The target is a LuxR C-terminal-related transcriptional regulator from Staphylococcus, possibly just one domain of it: IFELDNLPNINDPFDDARILYNNFLSYLSEKEQLWLRLKLAGYKQKELAKELNCSISTLKNYQNRVKIKYKNYYLNK

The starting binder is a nanobody, numbered sequentially along its chain: QVQLQESGGGLVQPGGSLRLSCAASGSISNFISVGWYRQAPGKQREQVATINFFGARKYADSVKGRFTISRDNAKNTVYLQMNSLKPEDTAVYYCNALRLTRGGDEVDSWGQGTQVTVSS

Structure prediction before any mutation:
Amino acid sequence: IFELDNLPNINDPFDDARILYNNFLSYLSEKEQLWLRLKLAGYKQKELAKELNCSISTLKNYQNRVKIKYKNYYLNK
Amino acid sequence: QVQLQESGGGLVQPGGSLRLSCAASGSISNFISVGWYRQAPGKQREQVATINFFGARKYADSVKGRFTISRDNAKNTVYLQMNSLKPEDTAVYYCNALRLTRGGDEVDSWGQGTQVTVSS
């Protein structure tokens, strides 16, 4: 399950989740964007590895990098 | 394709509490966003609370400190704990999920709604 623990609750008015998602995508490398889009579309690990032309162990690296970038993006917006 | 079913609404006195549930027919761990909206008669539908894919929670100003959104990924269920209810919280509450299809389309799924009435 992909989730960022300890993110603060946001007290700001609701931002369009679609806009936030697409803006965050622009912060990612091309391969990270593909990983995230396919992950959110419900692709399983073997399917992700095939589409990214990488090993399953490499998928953990994409997941970790995207988590770190989102934390930085969220805190520095 | 994903079905959402709300439950837990009802009639409650001011100051009371209710817990809404939204059961999804599929995994909610991969949604871009899942959460709660409400619509009172004659008013526009408004966001109440959401959780996005990364776990960030957002709340409407009118409910901050009184409502808490949570999710249980094992049960594919999202909850809204509503405390200190006021008559202005009276509305139909809808569950919403924003998801991505395998074709890359962004799709909203909506539940049927559950009525919450706060009245003496």
């Amino acid at each position: 399950i992909f989730e960022l623990d300890n993110l603060p609750n946001i007290n700001d008015p609701f931002d369009d989740a679609r806009i936030l998602y697409n803006n965050f995508l622009s912060y990612l490398s091309e391969k990270e964007q593909l990983w995230l889009r396919l992950k959110l579309a419900g692709y399983k690990q073997k399917e992700l590895a095939k589409e990214l032309n990488c090993s399953i162990s490499t998928l953990k690296n994409y997941q970790n990098r995207v988590k770190i970038k989102y934390k930085n993006y969220y805190l520095n917006k | 394709q994903v079905q959402l079913q709300e439950s837990g609404g009802g009639l409650v006195q001011p100051g009371g509490s209710l817990r809404l549930s939204c059961a999804a027919s599929g995994s909610i761990s991969n949604f871009i966003s899942v959460g709660w909206y409400r619509q009172a008669p004659g008013k526009q539908r408004e966001q109440v609370a959401t959780i996005n894919f990364f776990g960030a929670r957002k709340y409407a100003d009118s409910v901050k400190g009184r409502f808490t959104i949570s999710r249980d990924n094992a049960k594919n269920t999202v909850y809204l704990q509503m405390n200190s209810l006021k008559p202005e919280d009276t509305a139909v509450y809808y569950c919403n999920a924003l998801r991505l299809t395998r074709g890359g389309d962004e799709v909203d799924s909506w539940g049927q709604g559950t009525q919450v009435t706060v009245s003496s």

The site is largely helical. The binder's CDR1 and CDR2 meet the target's Tyr21, Leu36, Leu40 and Tyr70, while CDR3 reaches from the target's Arg18 across to Tyr43 and Glu47. Every structure and binding effect here is computed rather than measured. The starting nanobody is our first baseline.

We begin with Phe31Ile/Leu100Val/Asp108Glu, and predicted binding stays put. Position 31 in CDR1 only grazes the target either way. In CDR3, Val100 keeps the target's Leu40 and Ala41 but trades Arg37 for Tyr21, and Glu108 loses the salt bridge to the target's Arg18. That bridge may be dispensable. We keep the baseline.

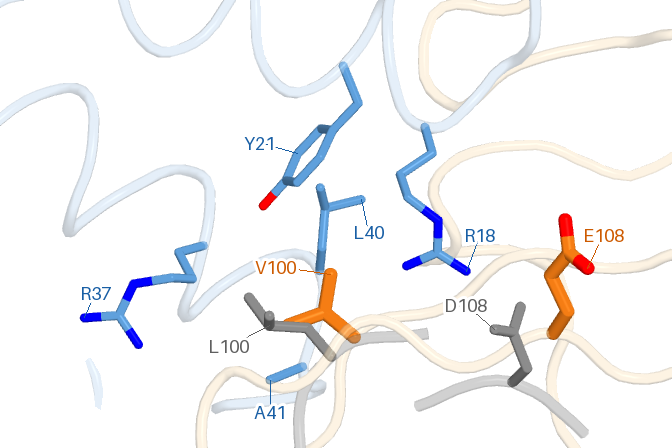
Leu100Val and Asp108Glu near the target's Arg18, Tyr21 and Leu40, with old side chains gray, new ones orange and target residues blue. The close-ups each come from a single predicted structure, whose polar contacts are dashed; the text counts only contacts that most of the models share.

Applied to the baseline, Phe53Trp/Leu98Phe/Arg102Gln disfavors binding in the model. Trp53 in CDR2 adds contact with the target's Tyr21 and Tyr70, and Phe98 in CDR3 keeps leucine's partners. Neutral Gln102, also in CDR3, still touches the target's Tyr43 but gives up the salt bridge to Glu47. The lost charge pair is a plausible cause, though the substitutions cannot be separated.

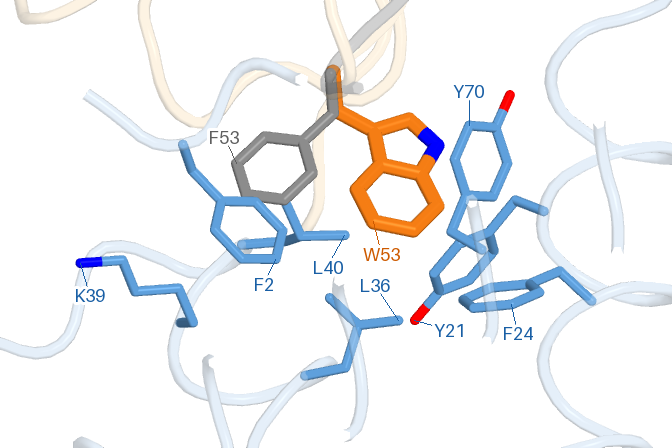
Phe53Trp among the target's Phe2, Tyr21, Leu36, Leu40 and Tyr70.

Computed for Ala56Ile: essentially unaltered binding. This CDR2 position already rests on the target's Tyr74, and isoleucine also reaches Leu7 and Tyr70. There seems to be room here, but filling it earns nothing, so alanine stays.

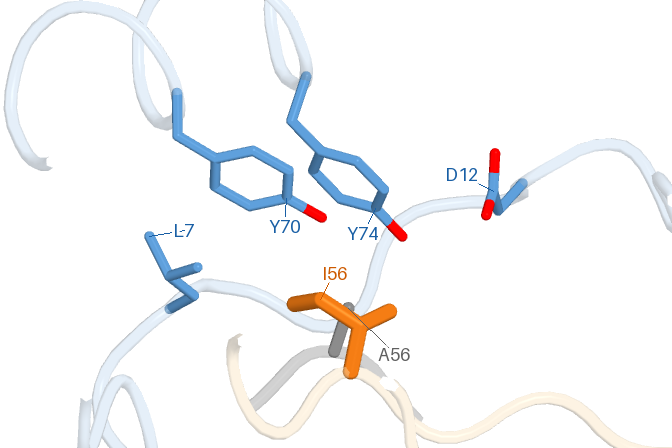
Ala56Ile beside the target's Leu7, Tyr70 and Tyr74.

With Thr50Ser/Phe53Leu/Leu98Ser, predicted binding goes down. Ser50 in CDR2 hardly reaches the target. Leu53 gains a backbone hydrogen bond to the target's Ile1 but leaves Phe2, and little Ser98 gives up leucine's packing on the target's Ala17 and Arg18. Thinner nonpolar contact may be the cost.

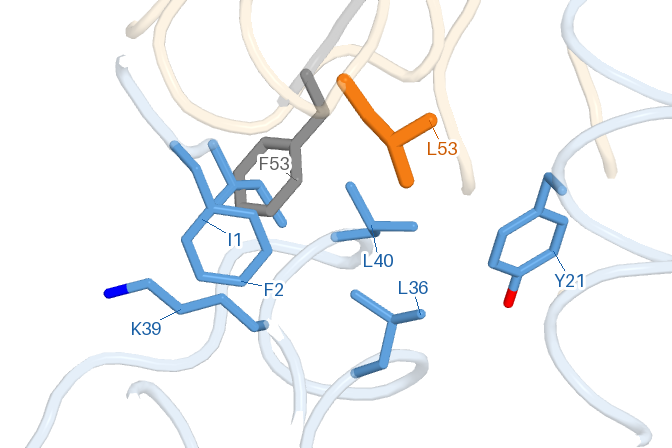
Phe53Leu with the target's Ile1, Phe2, Leu36 and Leu40.

Tyr59His/Thr101Tyr/Arg102Tyr is predicted to disfavor binding. Positions 59 in CDR2 and 101 in CDR3 remain peripheral. Tyr102 lies against the target's Tyr43 but has no positive charge to offer Glu47, and the binder's Leu100 slips off the target's Ala41. Suspicion again falls on the missing arginine.

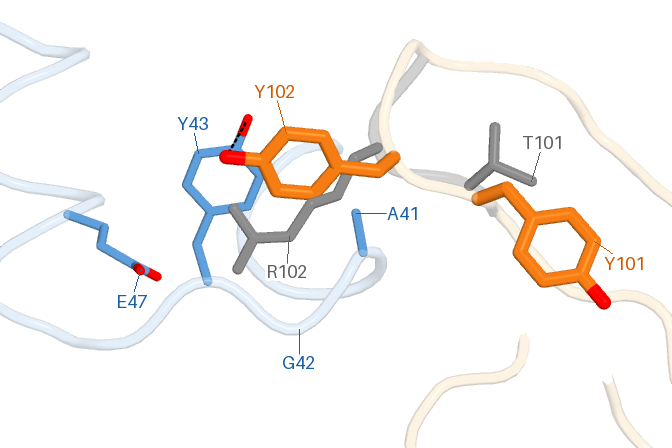
Arg102Tyr and Thr101Tyr near the target's Ala41, Tyr43 and Glu47.

For Asn30Arg, the computation gives about the same binding. In CDR1, arginine keeps asparagine's contact with the target's Leu40, hydrogen-bonds to its backbone and reaches Gly42. The extra contacts bring no evident benefit, and the baseline stands.

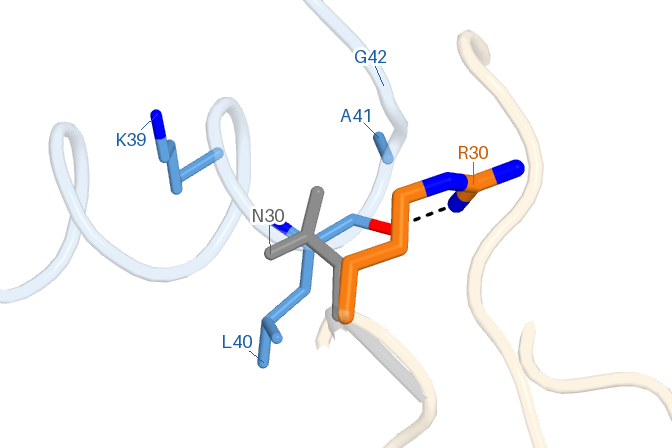
Asn30Arg by the target's Leu40 and Gly42, with the old binder laid onto the new pose.

What happens to predicted binding with Gly55Ala/Lys58Asp/Arg102Gly is that it falls. Ala55 loses glycine's faint contacts. Also in CDR2, Lys58 had paired with the target's Asp15, which aspartate would tend to repel, and Gly102 abandons the target's Tyr43 and Glu47. The pose shifts, and framework Arg71 parts from the target's Glu3. Any of these losses could contribute.

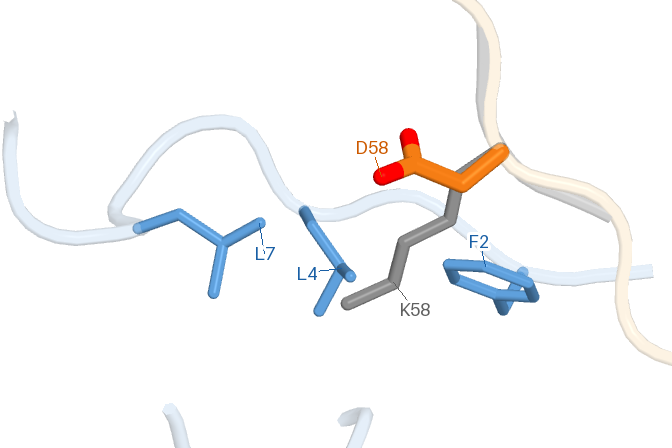
Lys58Asp with the target's Phe2, Leu4 and Leu7, the old binder laid onto the new pose.

Leu98Asp/Arg102Phe/Glu106Tyr also disfavors binding in the model. Within CDR3, the salt bridge to the target's Arg18 passes from position 106 to Asp98, while Tyr106 adds packing on the target's Tyr21. Phe102 touches the target's Ala41 and Tyr43 but cannot pair with Glu47. That loss recurs whenever Arg102 is replaced, although always alongside other substitutions.

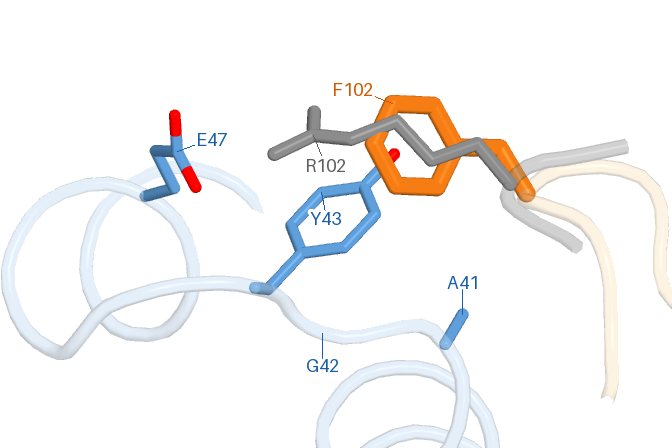
Arg102Phe near the target's Ala41, Tyr43 and Glu47.

Computed for Gly104Leu: tighter binding to the target. This CDR3 glycine made no lasting contact. Leucine packs against the target's Arg37 and Leu38 and forms a backbone hydrogen bond with Arg37, while the binder's Arg102 gains one with the target's Tyr43. Some packing near the target's Ala17 and Arg18 is lost, but covering an unused nonpolar patch apparently outweighs it. This variant becomes the baseline.

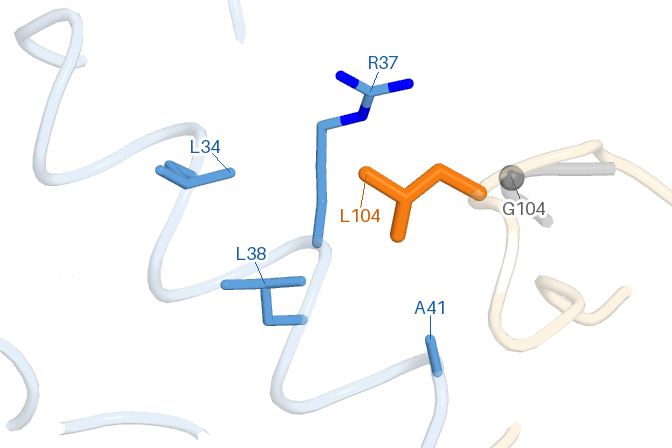
Gly104Leu against the target's Leu34, Arg37, Leu38 and Ala41.

With Glu106Val, predicted binding holds steady. Glutamate's salt bridge to the target's Arg18 and hydrogen bond to Asn22 give way to simple packing on Arg18. Perhaps those polar bonds barely repay the cost of shedding water. We keep the glutamate.

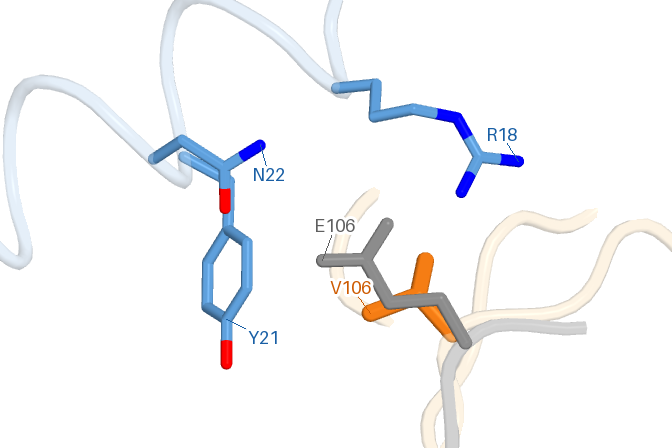
Glu106Val beside the target's Arg18, Tyr21 and Asn22.

Applied to the baseline, Phe31Tyr/Ile32Val/Leu104Tyr strongly disfavors predicted binding. Tyr31 remains marginal, but the shorter Val32 in CDR1 leaves the target's Tyr21 for Ala17. Tyr104 still covers the target's Arg37 and Leu38 but loses the backbone hydrogen bond, and the binder's Phe54 comes off the target's Phe2 and Leu4. A poorer fit at 32, 104 or both could explain the drop.

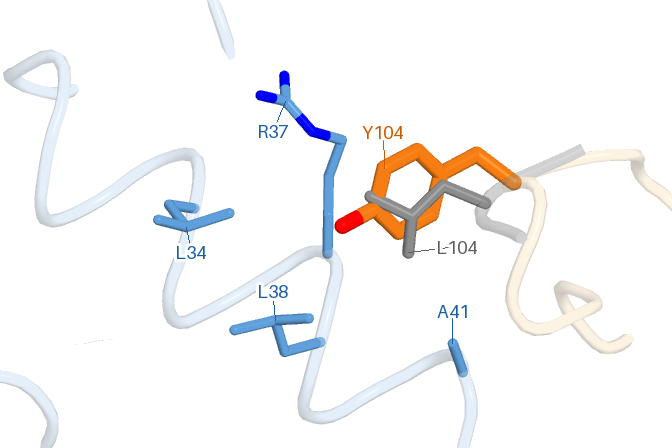
Leu104Tyr with the target's Leu34, Arg37, Leu38 and Ala41.

Computed for Ile32Asp: far weaker binding. Isoleucine packed on the target's Tyr21, whereas the variant has no reliable pose from which to read contacts. A charge is probably costly in this nonpolar spot.

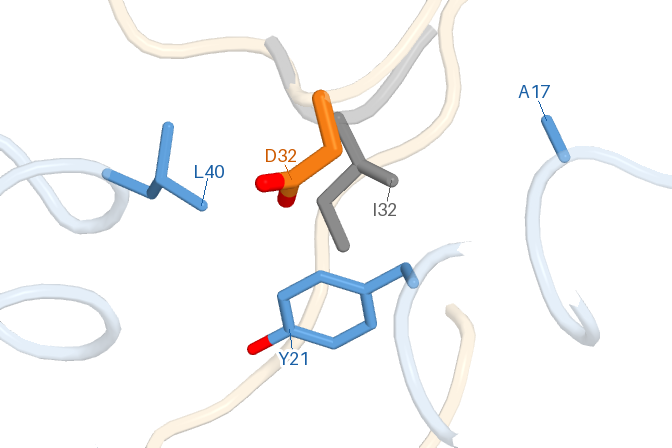
Ile32Asp near the target's Ala17, Tyr21 and Leu40, with the variant laid onto the earlier design's pose.

What happens to predicted binding with Arg57Thr/Lys58Phe/Asp105Glu is that it goes up. Neither Thr57 in CDR2 nor Glu105 in CDR3 holds a contact. Phe58 exchanges lysine's salt bridge with the target's Asp15 for packing on Leu20 and Tyr74. The pose shifts, bringing the binder's Phe54 onto the target's Lys67. The new aromatic packing is the likeliest explanation, but it is not tested alone, and all three substitutions enter the baseline.

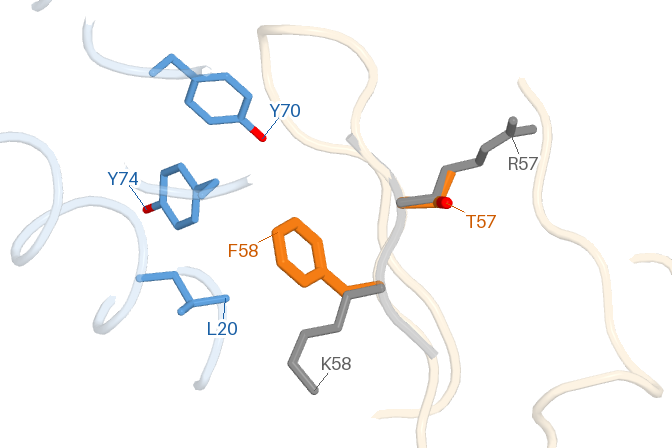
Lys58Phe and Arg57Thr near the target's Leu20, Tyr70 and Tyr74, with the old binder laid onto the new pose.

Ile32Leu disfavors binding in the model. Leucine keeps the target's Tyr21 and adds Leu40, but the pose moves. The binder's Asn52, Phe54 and Phe58 lose their respective contacts with the target's Tyr70, Lys67 and Leu20. Since these side chains are isomers, shape seems to matter here as well as hydrophobicity, and isoleucine stays.

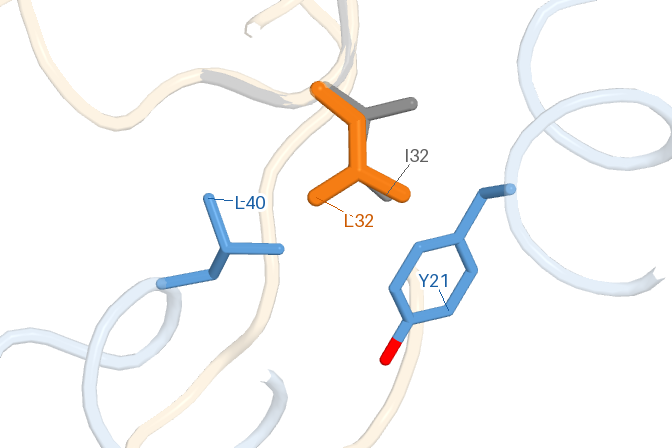
Ile32Leu by the target's Tyr21 and Leu40, with the old binder laid onto the new pose.

Computed for Val34Ile: unaltered binding. Neither side chain at this CDR1 position engages the target, which probably explains the indifference. The baseline stands.

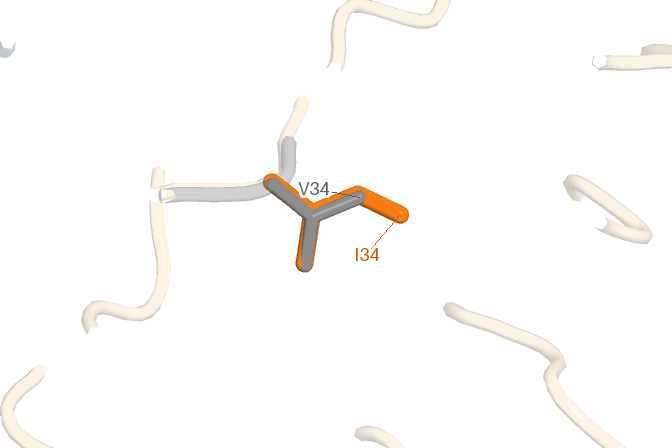
Val34Ile, with no target residue close enough to be drawn.

With Phe53Ile/Phe58Asp/Leu100Met, predicted binding goes down. Ile53 keeps the target's Leu40 but loses Leu36, and Asp58 leaves the target's Leu20 and Tyr74 for Phe14 as the pose shifts. Met100 retains leucine's partners and adds the target's Tyr21, so the missing aromatic rings look the more likely cause.

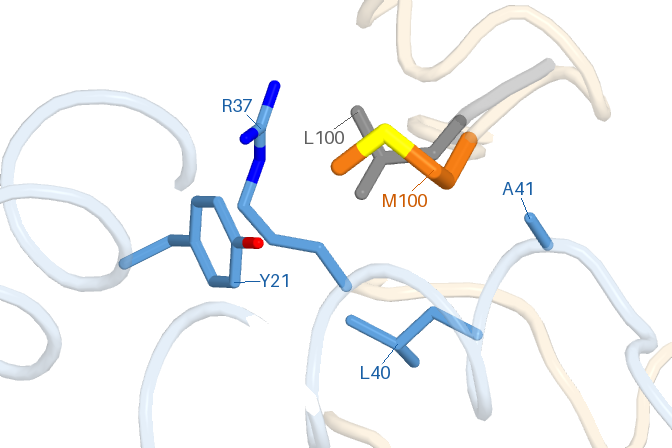
Leu100Met among the target's Tyr21, Arg37, Leu40 and Ala41, with the old binder laid onto the new pose.

Asn30Asp/Phe53Asp/Leu100Phe strongly disfavors predicted binding, and the model finds no dependable pose. All three original residues packed on the target's Leu40. Surrounding that leucine with two carboxylates and a bulkier ring plausibly spoils the fit, though we cannot apportion the blame.

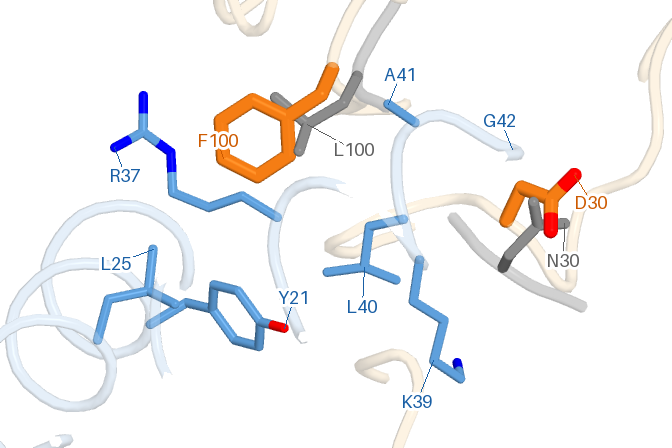
Leu100Phe and Asn30Asp near the target's Tyr21, Arg37, Leu40 and Ala41.

The best design overall therefore carries Arg57Thr/Lys58Phe/Gly104Leu/Asp105Glu. It is predicted to bind far better than the start, with moderate confidence in the modelled interface.

Its sequence is: QVQLQESGGGLVQPGGSLRLSCAASGSISNFISVGWYRQAPGKQREQVATINFFGATFYADSVKGRFTISRDNAKNTVYLQMNSLKPEDTAVYYCNALRLTRGLEEVDSWGQGTQVTVSS

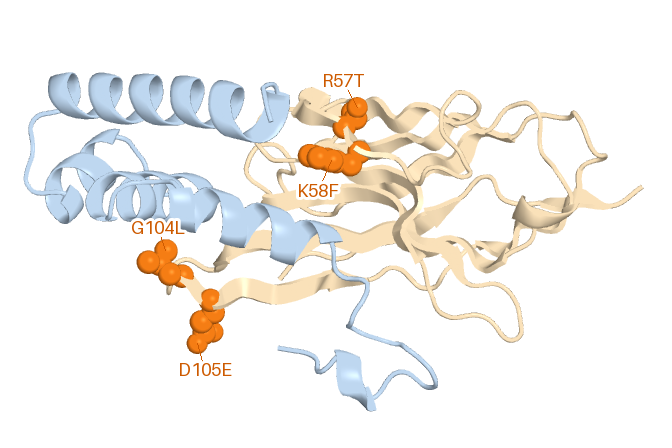
The whole final complex, with the target pale blue, the binder pale orange and the side chains that differ from the start as orange spheres.

So what does this target want? The predictions favor well-fitted nonpolar side chains across the site. The clearest cases, each isolated by a single substitution, are the binder's Ile32 on the target's Tyr21 and its Leu104 on the target's Arg37 and Leu38. With less direct support, they favor phenylalanine at 53 for the target's Leu36 and Leu40, phenylalanine at 58 for its Leu20 and Tyr74, an aliphatic residue at 100 for its Leu40 and Ala41, and arginine at 102 for its Tyr43 and Glu47. The binder's Asn52 and Phe54 hold the target's Tyr70, but neither is ever varied.

The individual salt bridges to the target's Arg18 appear negotiable, and enlarging binder positions 30, 34 or 56 brings no predicted gain. The predictions argue against aspartate at 32, and probably at 53 and 58, against removing the positive charge at 102, and against reshaping Ile32, even to leucine.